The binder covered a largely helical surface of the regulatory protein ArsR from Halanaerobium, where nonpolar side chains lie beside a glutamate-bearing loop. The starting design was an antibody Fv.

Target sequence: MTFFTSDKSSKIIEKNSAVLEEEAELLKALAHPVRLTIVKGLLAEEGCNVSEMQQCLDIPQSTLSQHLAKLRDAGILKSERNGLERHYFVVNDKAIKIIKTLSELEYSKEE

Starting design: VH: QVQLVQSGAEVKKPGASVKVSCKAFGYTFTSYNIHWVRQAPGQGLEWVGWILIKTDITNYAQKFQGRVTMTRDTSISTAYMELSRLRSDDTAVYYCARLDSDTKGLDIWGQGTMVTVSS VL: DIQMTQSPSSVSASVGDRVTIACRASESYSPYLNWYQQRPGKAPQLLIYAASNLESGVPSRFSGSGSGTDFTLTINSLQPEDFATYYCQQRDWFTATFGGGTKLEIK

The predicted pose of the binder on its target:
Amino acid sequence: MTFFTSDKSSKIIEKNSAVLEEEAELLKALAHPVRLTIVKGLLAEEGCNVSEMQQCLDIPQSTLSQHLAKLRDAGILKSERNGLERHYFVVNDKAIKIIKTLSELEYSKEE
Amino acid sequence: QVQLVQSGAEVKKPGASVKVSCKAFGYTFTSYNIHWVRQAPGQGLEWVGWILIKTDITNYAQKFQGRVTMTRDTSISTAYMELSRLRSDDTAVYYCARLDSDTKGLDIWGQGTMVTVSS
Amino acid sequence: DIQMTQSPSSVSASVGDRVTIACRASESYSPYLNWYQQRPGKAPQLLIYAASNLESGVPSRFSGSGSGTDFTLTINSLQPEDFATYYCQQRDWFTATFGGGTKLEIK
């Protein structure tokens, strides 16, 4: 029996609901190849605008905007207006630690 | 003055490992990222990878995947590159270089560390 | 990954000459094209960033141009200190690739 089985999940989830909901939303926001790529790229080169990201990712602007909104709404990214352009920054420490862990596990595996 | 100072030349046998250090002076070490680039004698520049100094996140060229490890010690403003299972074709000068966030170019380079792999 | 083709591999020229060096990328990442100068026995130095912007302290006789996949470095009125090897570098968001280099020699 696991701690989060469906038969008892309402009481256990209810006791921890705020933290679990926040962590679940964070994980959902990261659970996409494009969104993982955006977060990793913005960690490598902070402050990119939408045009720069679109050039690197080669995806439609409307698709990019939807992914950025999901990351912003989950508290992973912050945007700042700088002149006529909007620039994005990774601001979530849990997300940064998740990306670091994924990178370490990837490189510690032999090919 | 802003500079990167690397450890001295190394002579290694095939199968050994080497760890090259790169100490930063004159700037806030955690505000910039470090790239490693090598150059075999008489050859061009070859990118090895980068390390994000603030977060300790790394990315390596596929050729070096599984053999290279990049680390840093922020308390002494020093980055490291370790290359294992050395081969004779790993003989090269190894450079560290700082990525400038405004120009997106490698604006400050270390003096280079010659690593010679011979039997 | 991006592949960079640099041409010519070497060029001989005289002081005062105008020299043009070409660099072609396999894919377009326009804001990330850089040029580096490497004098014999020295570490490379950033010369041009973002295809056309001179790094601080670089003489105005150097210029960069191009976009998409085709880029050039031009040196007007060659000086003795310009005899070196020149590398282009393109980056995608995560990796970097250098061109094969162009050795500029005194004629």
């Amino acid at each position: 029996m696991t701690f989060f089985t469906s038969d008892k999940s309402s009481k256990i989830i209810e006791k921890n609901s705020a933290v679990l909901e926040e962590e679940a939303e964070l994980l959902k926001a990261l659970a996409h190849p494009v969104r993982l790529t955006i977060v990793k790229g913005l960690l490598a080169e902070e402050g990119c605008n939408v045009s720069e990201m679109q050039q690197c990712l080669d995806i439609p602007q409307s698709t990019l905007s939807q992914h950025l909104a999901k990351l912003r709404d989950a508290g992973i990214l912050k945007s700042e207006r700088n002149g006529l352009e909007r620039h994005y920054f990774v601001v979530n420490d849990k997300a940064i630690k998740i990306i670091k862990t994924l990178s370490e596990l990837e490189y510690s595996k032999e090919e | 003055q802003v500079q990167l100072v690397q450890s001295g030349a190394e002579v290694k046998k095939p199968g050994a490992s080497v760890k090259v250090s790169c100490k930063a002076f004159g700037y806030t070490f955690t505000s910039y990222n470090i790239h490693w680039v090598r150059q075999a004698p008489g050859q061009g520049l070859e990118w090895v990878g980068w390390i994000l100094i603030k977060t300790d996140i790394t990315n390596y060229a596929q050729k070096f995947q599984g053999r290279v490890t990049m680390t840093r010690d922020t308390s002494i403003s020093t980055a490291y590159m370790e290359l294992s299972r050395l081969r004779s074709d790993d003989t090269a000068v190894y450079y560290c270089a700082r990525l400038d966030s405004d120009t997106k170019g490698l604006d400050i380079w270390g003096q280079g560390t010659m690593v010679t792999v011979s039997s | 990954d991006i592949q960079m083709t640099q041409s010519p591999s070497s060029v001989s020229a005289s002081v005062g000459d105008r020299v043009t060096i070409a660099c072609r990328a396999s894919e377009s990442y326009s804001p990330y094209l850089n040029w580096y100068q490497q004098r014999p026995g020295k570490a490379p130095q950033l010369l041009i960033y973002a295809a056309s912007n001179l790094e601080s302290g670089v003489p105005s006789r150097f210029s960069g141009s191009g976009s998409g996949t085709d880029f050039t470095l031009t040196i007007n009125s060659l000086q003795p200190e310009d005899f070196a090897t020149y590398y282009c570098q393109q980056r995608d968001w995560f990796t970097a690739t250098f061109g094969g280099g162009t050795k500029l020699e005194i004629k």

Numbering is sequential along each chain. Binder residues are marked heavy or light, and all others belong to the target. Every structure and binding outcome here was computed, and none was measured.

In the starting model, light CDR3 lay against the target surface between Thr37 and Leu57. Heavy CDR2 and the adjoining framework covered Leu43, Ala44 and the helix running from Ile96 to Tyr107. Each round edited the best design so far, called the parent sequence.

## Round 1: light Y29N/F94Y

Light Tyr29 grazed Gln55 and Cys56, while light Phe94 rested on Thr37, Lys40 and Gly41. With Y29N/F94Y, the binder was predicted to hold the target more loosely, and the parent sequence was kept. The variant could not be placed reliably, so the contacts offered no explanation.

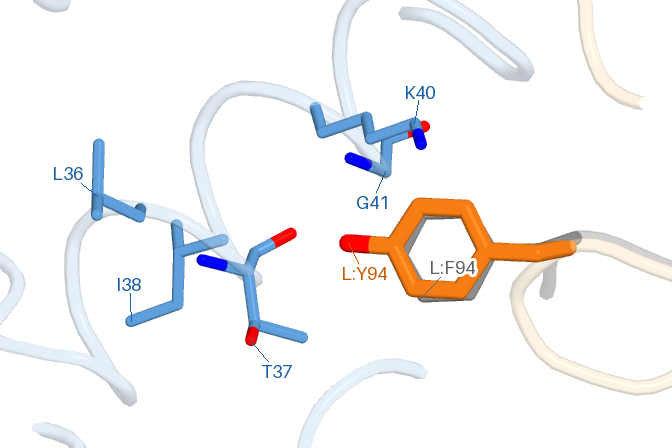
Light F94Y overlaid on the parent's pose near target Thr37, Lys40 and Gly41, with the old side chain gray, the new one orange and target residues blue. Here and below, any dashes link polar atoms that lie close in one sampled model; the text follows the consensus of the predictions, so the two can differ.

## Round 2: heavy I57P/light W93V

Heavy Ile57 lay against Lys100, and light Trp93 spanned Ile38, Gly41, Glu45, Cys48, Met53, Cys56 and Leu57. Binding was expected to decrease relative to the parent sequence, and both edits were dropped. No dependable pose emerged. Valine may have been too small for the tryptophan's broad, mostly nonpolar site, and proline may have strained heavy CDR2.

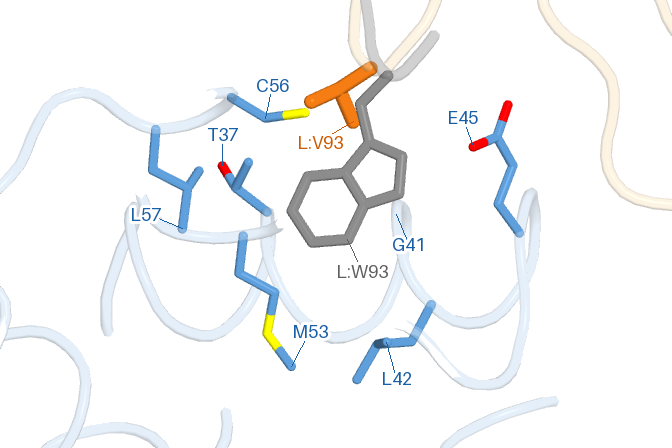
Light W93V overlaid on the parent's pose near target Gly41, Met53, Cys56 and Leu57.

## Round 3: heavy L52I/T55H

In heavy CDR2, Leu52 contacted target Leu43 and Ala44, and Thr55 contacted target Ile96. Given L52I/T55H, the binder was predicted to bind better, and this variant became the parent sequence. Both new residues kept the same partners. A closer fit to these nonpolar side chains was plausible, but neither edit could be credited alone.

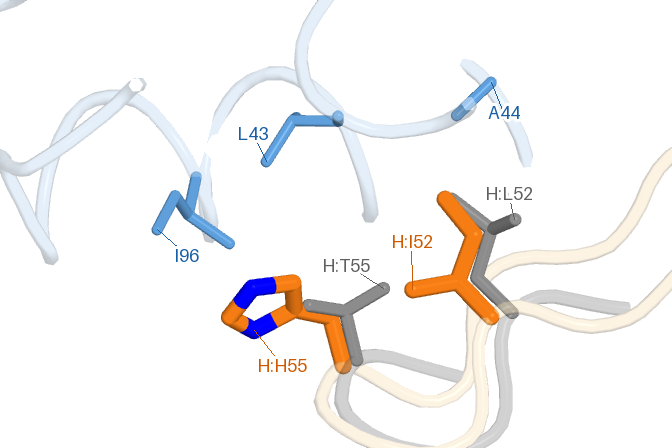
Heavy L52I/T55H with target Leu43, Ala44 and Ile96.

## Round 4: heavy K104S/light W93F

Heavy Lys104, in CDR3, hydrogen-bonded to the Glu46 backbone, and light Trp93 covered its broad patch, now including Thr37. The variant was modelled as associating far less readily than the parent sequence and was discarded. Its pose was uncertain. Serine would give up reach and positive charge beside an acidic loop, and phenylalanine would cover less surface, so either could have contributed.

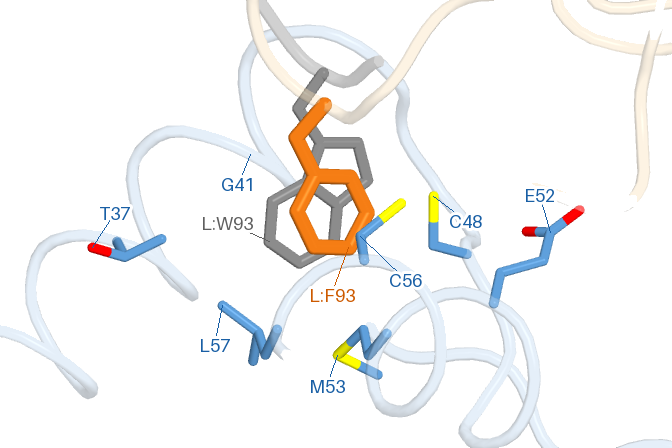
Light W93F with target Thr37, Gly41, Met53 and Cys56.

## Round 5: heavy N59L/light R91G

Heavy Asn59 hydrogen-bonded to Tyr107, and light Arg91 formed a salt bridge with Glu45. The predicted consequence of replacing them was impaired binding, so the parent sequence stood. Heavy Leu59 only brushed Tyr107, light Gly91 made no lasting contact, and light Phe94 lost its contact with Gly41. The loss of both polar interactions was the likely cause.

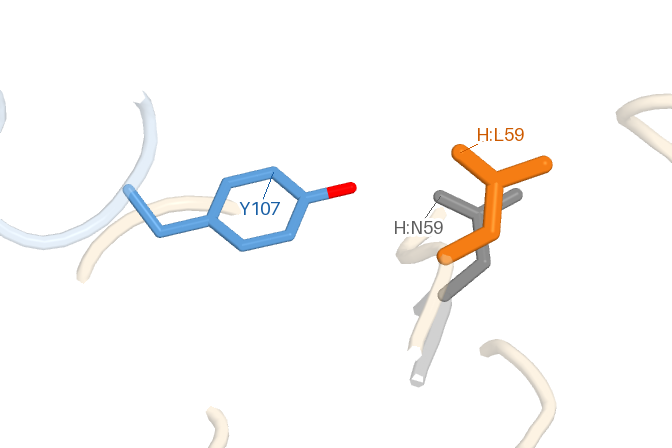
Heavy N59L with target Tyr107.

## Round 6: heavy K104R/light Y32M

Heavy Lys104 bonded to the Glu46 backbone, while light Tyr32, in CDR1, only skimmed Glu45, Cys48 and Glu52. With both edits in place, the binder was predicted to bind more tightly, and they were carried forward.

Heavy Arg104 kept the backbone bond, lay against Glu45 and added a salt bridge with Glu52. Light Met32 had no stable partner, although light Pro31 now met Gln55. Arginine's broad, charged guanidinium group probably suited the clustered glutamates, but it was not tested alone.

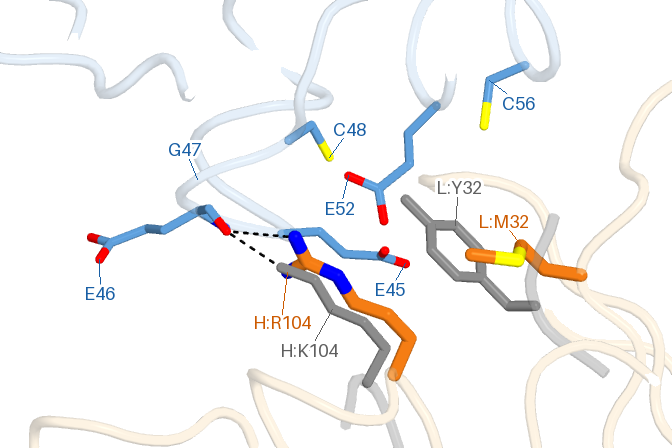
Heavy K104R/light Y32M with target Glu45, Glu46, Glu52 and Cys56.

## Round 7: light M32H/W93T

Light Met32 lacked a steady contact, whereas light Trp93 still reached from Thr37 to Leu57. Binding was expected to fall below that of the parent sequence, which was retained.

Light His32 grazed Glu52, and light Thr93 reached only Gly41 and Glu45. Heavy CDR2 gained contacts with Leu43, Lys40 and Ile99, but heavy Lys54 and Arg104 lost their links to target Glu46, and light Pro31 left Gln55. The small threonine probably left much of the nonpolar patch uncovered and let the binder shift.

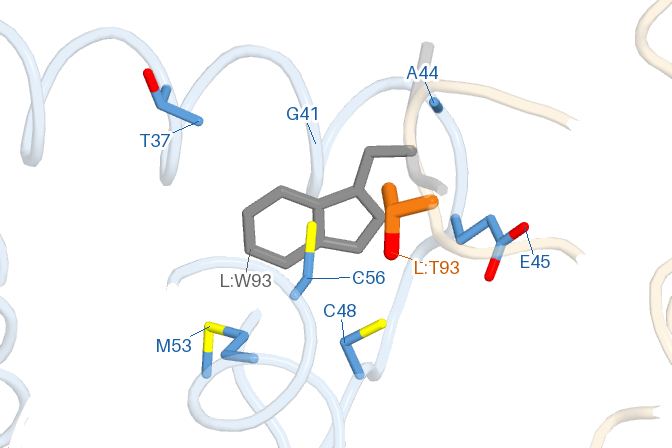
Light W93T with target Gly41, Glu45, Met53 and Cys56.

## Round 8: heavy L99I/light F94R

Heavy Leu99, in CDR3, touched Glu45, and light Phe94 covered Thr37, Lys40 and Gly41. Given these edits, the binder was predicted to bind worse, and neither was kept. Heavy Ile99 scarcely reached Glu45, light Arg94 retained only Thr37, and the salt bridge from heavy Lys54 to Glu46 disappeared. A positive charge near Lys40 may have been a poor substitute for a flat ring against the helix.

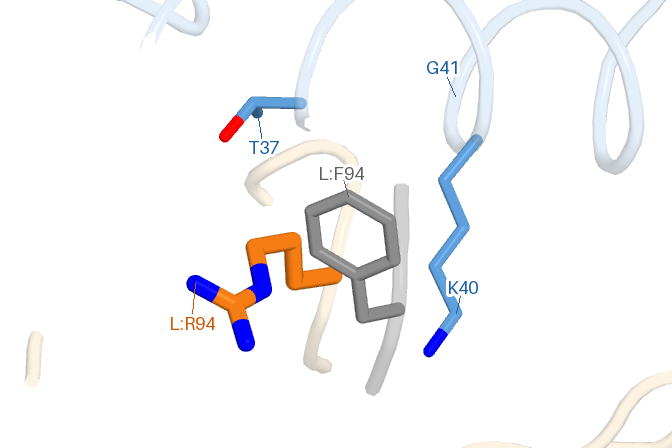
Light F94R with target Thr37, Lys40 and Gly41.

## Round 9: light P31R/W93Y

Light Pro31 rested on Gln55, and light Trp93 occupied its usual patch. The variant was computed to associate less readily than the parent sequence and was set aside. Light Arg31 only brushed Glu52 and Gln55. Light Tyr93 kept much of the patch but missed Thr37, Ile38 and Leu57, and heavy Lys54 again lost Glu46. A single aromatic ring appeared unable to match the span of tryptophan.

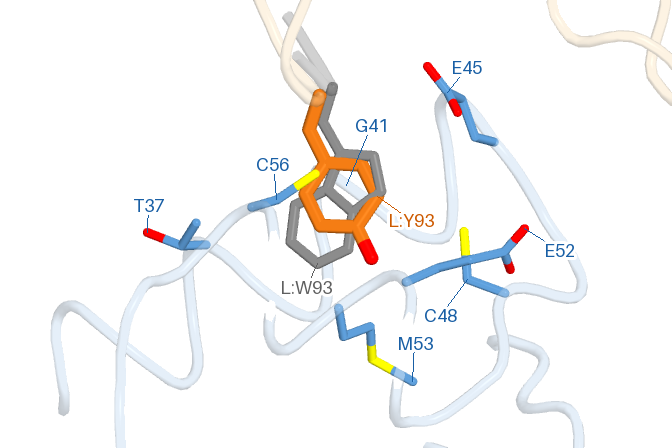
Light W93Y with target Thr37, Gly41, Cys48, Met53 and Cys56.

## Round 10: heavy I52M/light M32N

Heavy Ile52 sat against Leu43 and Ala44, while light Met32 had no regular partner. Once edited, the binder was predicted to bind more loosely, leaving the parent sequence unchanged. Heavy Met52 kept Leu43 but exchanged Ala44 for Glu46, and light Asn32 skimmed Gln55 and Cys56. The longer methionine may have fitted this small nonpolar site less well than a branched side chain.

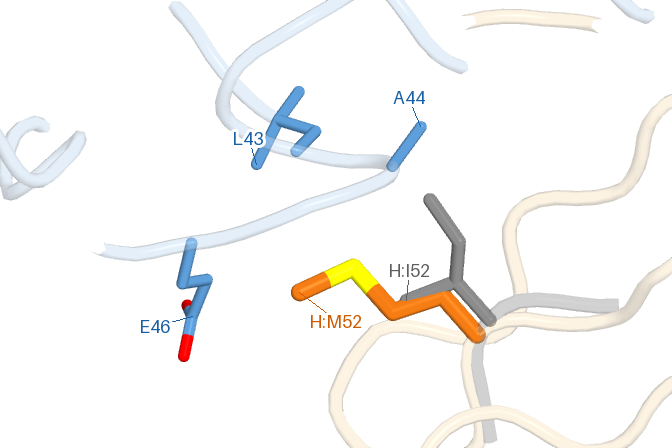
Heavy I52M with target Leu43, Ala44 and Glu46.

## Round 11: light Y29A/P31S

Light Tyr29 made glancing contact with Gln55 and Cys56, and light Pro31 leaned on Gln55. Binding was expected to increase, and the variant became the parent sequence. Light Ala29 had no lasting contact and light Ser31 only grazed Gln55, so the contacts did not explain the gain. Removing a bulky ring and a rigid proline may have let light CDR1 settle differently.

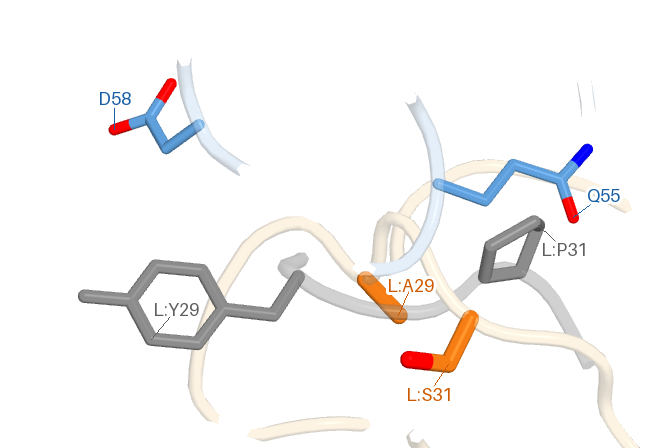
Light Y29A/P31S with target Gln55 and Asp58.

## Round 12: light M32F/D92N

Light Met32 by now contacted Gln55, and light Asp92, in CDR3, lay at the fringe of Glu45 and Cys56. With M32F/D92N, the binder was predicted to bind better, and both edits were retained.

Light Phe32 lay against Glu52 and Cys56, and light Asn92 also met Cys56, although heavy Arg104 lost its packing against Glu45. Fuller coverage of Cys56 and removal of a negative charge near the glutamates were both plausible reasons.

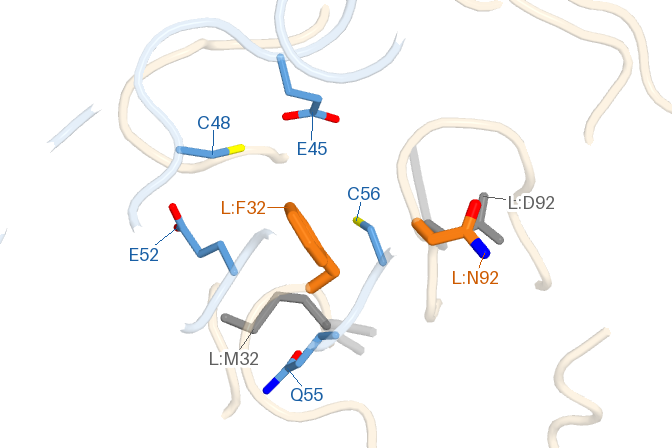
Light M32F/D92N with target Glu45, Glu52, Gln55 and Cys56.

## Round 13: heavy D100N/light L33F

Neither heavy Asp100, in CDR3, nor light Leu33, in CDR1, touched the target consistently. The variant was modelled as associating more readily than the parent sequence and replaced it. The new residues also lacked steady contacts, and heavy Arg104 lost a hydrogen bond to the Gly47 backbone. The contacts thus left the result unexplained, though reduced charge repulsion or altered loop support was possible.

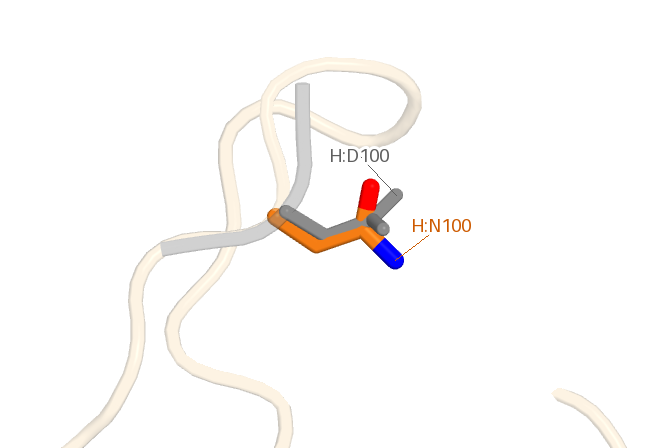
Heavy D100N, with no target residue near enough to be drawn.

## Round 14: light S28R/S30G

Light Ser28 brushed Gln55, and light Ser30 made a backbone hydrogen bond to it. The edits had no net predicted effect on binding, and the parent sequence was kept. Light Gly30 preserved the bond, which needed no side chain, and light Arg28 found no stable partner. New contacts from light Ser31 to Glu52 and from light Trp93 to the Gly41 backbone brought no evident advantage.

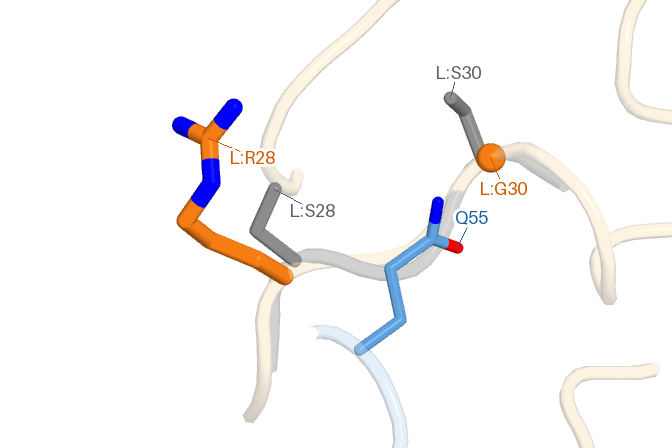
Light S28R/S30G with target Gln55.

## Round 15: heavy I57S/light N92W

Heavy Ile57 lay along Lys100, and light Asn92 touched Cys56. With these edits, the binder was predicted to bind far more loosely, and both were rejected.

Heavy Ser57 hardly reached Lys100, and the backbone hydrogen bonds from heavy Thr58 to Ser103 and from heavy Tyr60 to Tyr107 were lost. Light Trp92 contacted Gln55 and Cys56, while light Phe32 lost Gln55. Isoleucine may have braced its strand against the target helix, and the added tryptophan may have crowded light CDR1.

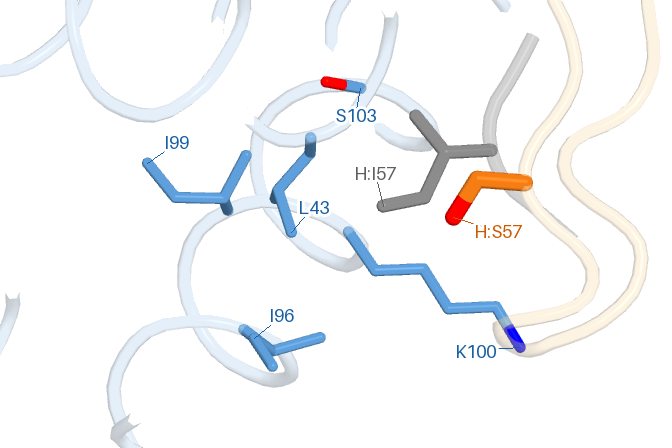
Heavy I57S with target Ile96, Ile99, Lys100 and Ser103.

## Final design

The best design came from round 13 and was predicted to bind far better than the start. It carried heavy L52I/T55H/D100N/K104R and light Y29A/P31S/Y32F/L33F/D92N, and its interface was modelled with confidence.

Final sequence: VH: QVQLVQSGAEVKKPGASVKVSCKAFGYTFTSYNIHWVRQAPGQGLEWVGWIIIKHDITNYAQKFQGRVTMTRDTSISTAYMELSRLRSDDTAVYYCARLNSDTRGLDIWGQGTMVTVSS VL: DIQMTQSPSSVSASVGDRVTIACRASESASSFFNWYQQRPGKAPQLLIYAASNLESGVPSRFSGSGSGTDFTLTINSLQPEDFATYYCQQRNWFTATFGGGTKLEIK

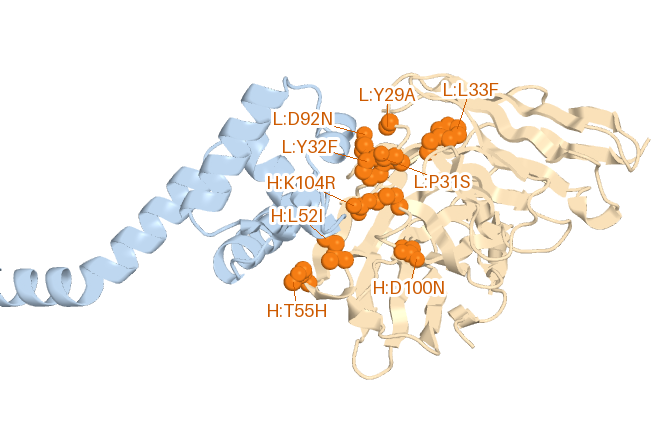
The final complex, with the target pale blue, the binder pale orange and side chains that differ from the start as orange spheres.

## What the predictions favored

Because edits came in pairs, preferences at single positions remained inferences. The predictions favored large aromatics in light CDR3, with light Trp93 across the patch around Gly41, Met53 and Cys56, and light Phe94 beside Thr37 and Lys40. At Glu45 and Glu52 they favored positive charge, supplied by light Arg91 and heavy Arg104, along with neutral asparagine over aspartate at light 92 and heavy 100. Near Gln55 they favored small residues at light 29 and 31 and phenylalanine at light 32.

In heavy CDR2, they favored isoleucine at 52 against target Leu43 and Ala44, histidine at 55 against target Ile96, and isoleucine at 57 against target Lys100. Heavy Asp56 paired with Lys100, and heavy Thr58, Asn59 and Tyr60 supplied hydrogen bonds to target Ser103 and Tyr107.

The changes to avoid were those found in variants with weaker predicted binding, chiefly anything smaller than tryptophan at light 93, tyrosine or arginine at light 94, tryptophan at light 92, methionine at heavy 52, proline or serine at heavy 57, leucine at heavy 59, and loss of either positive charge facing the glutamates.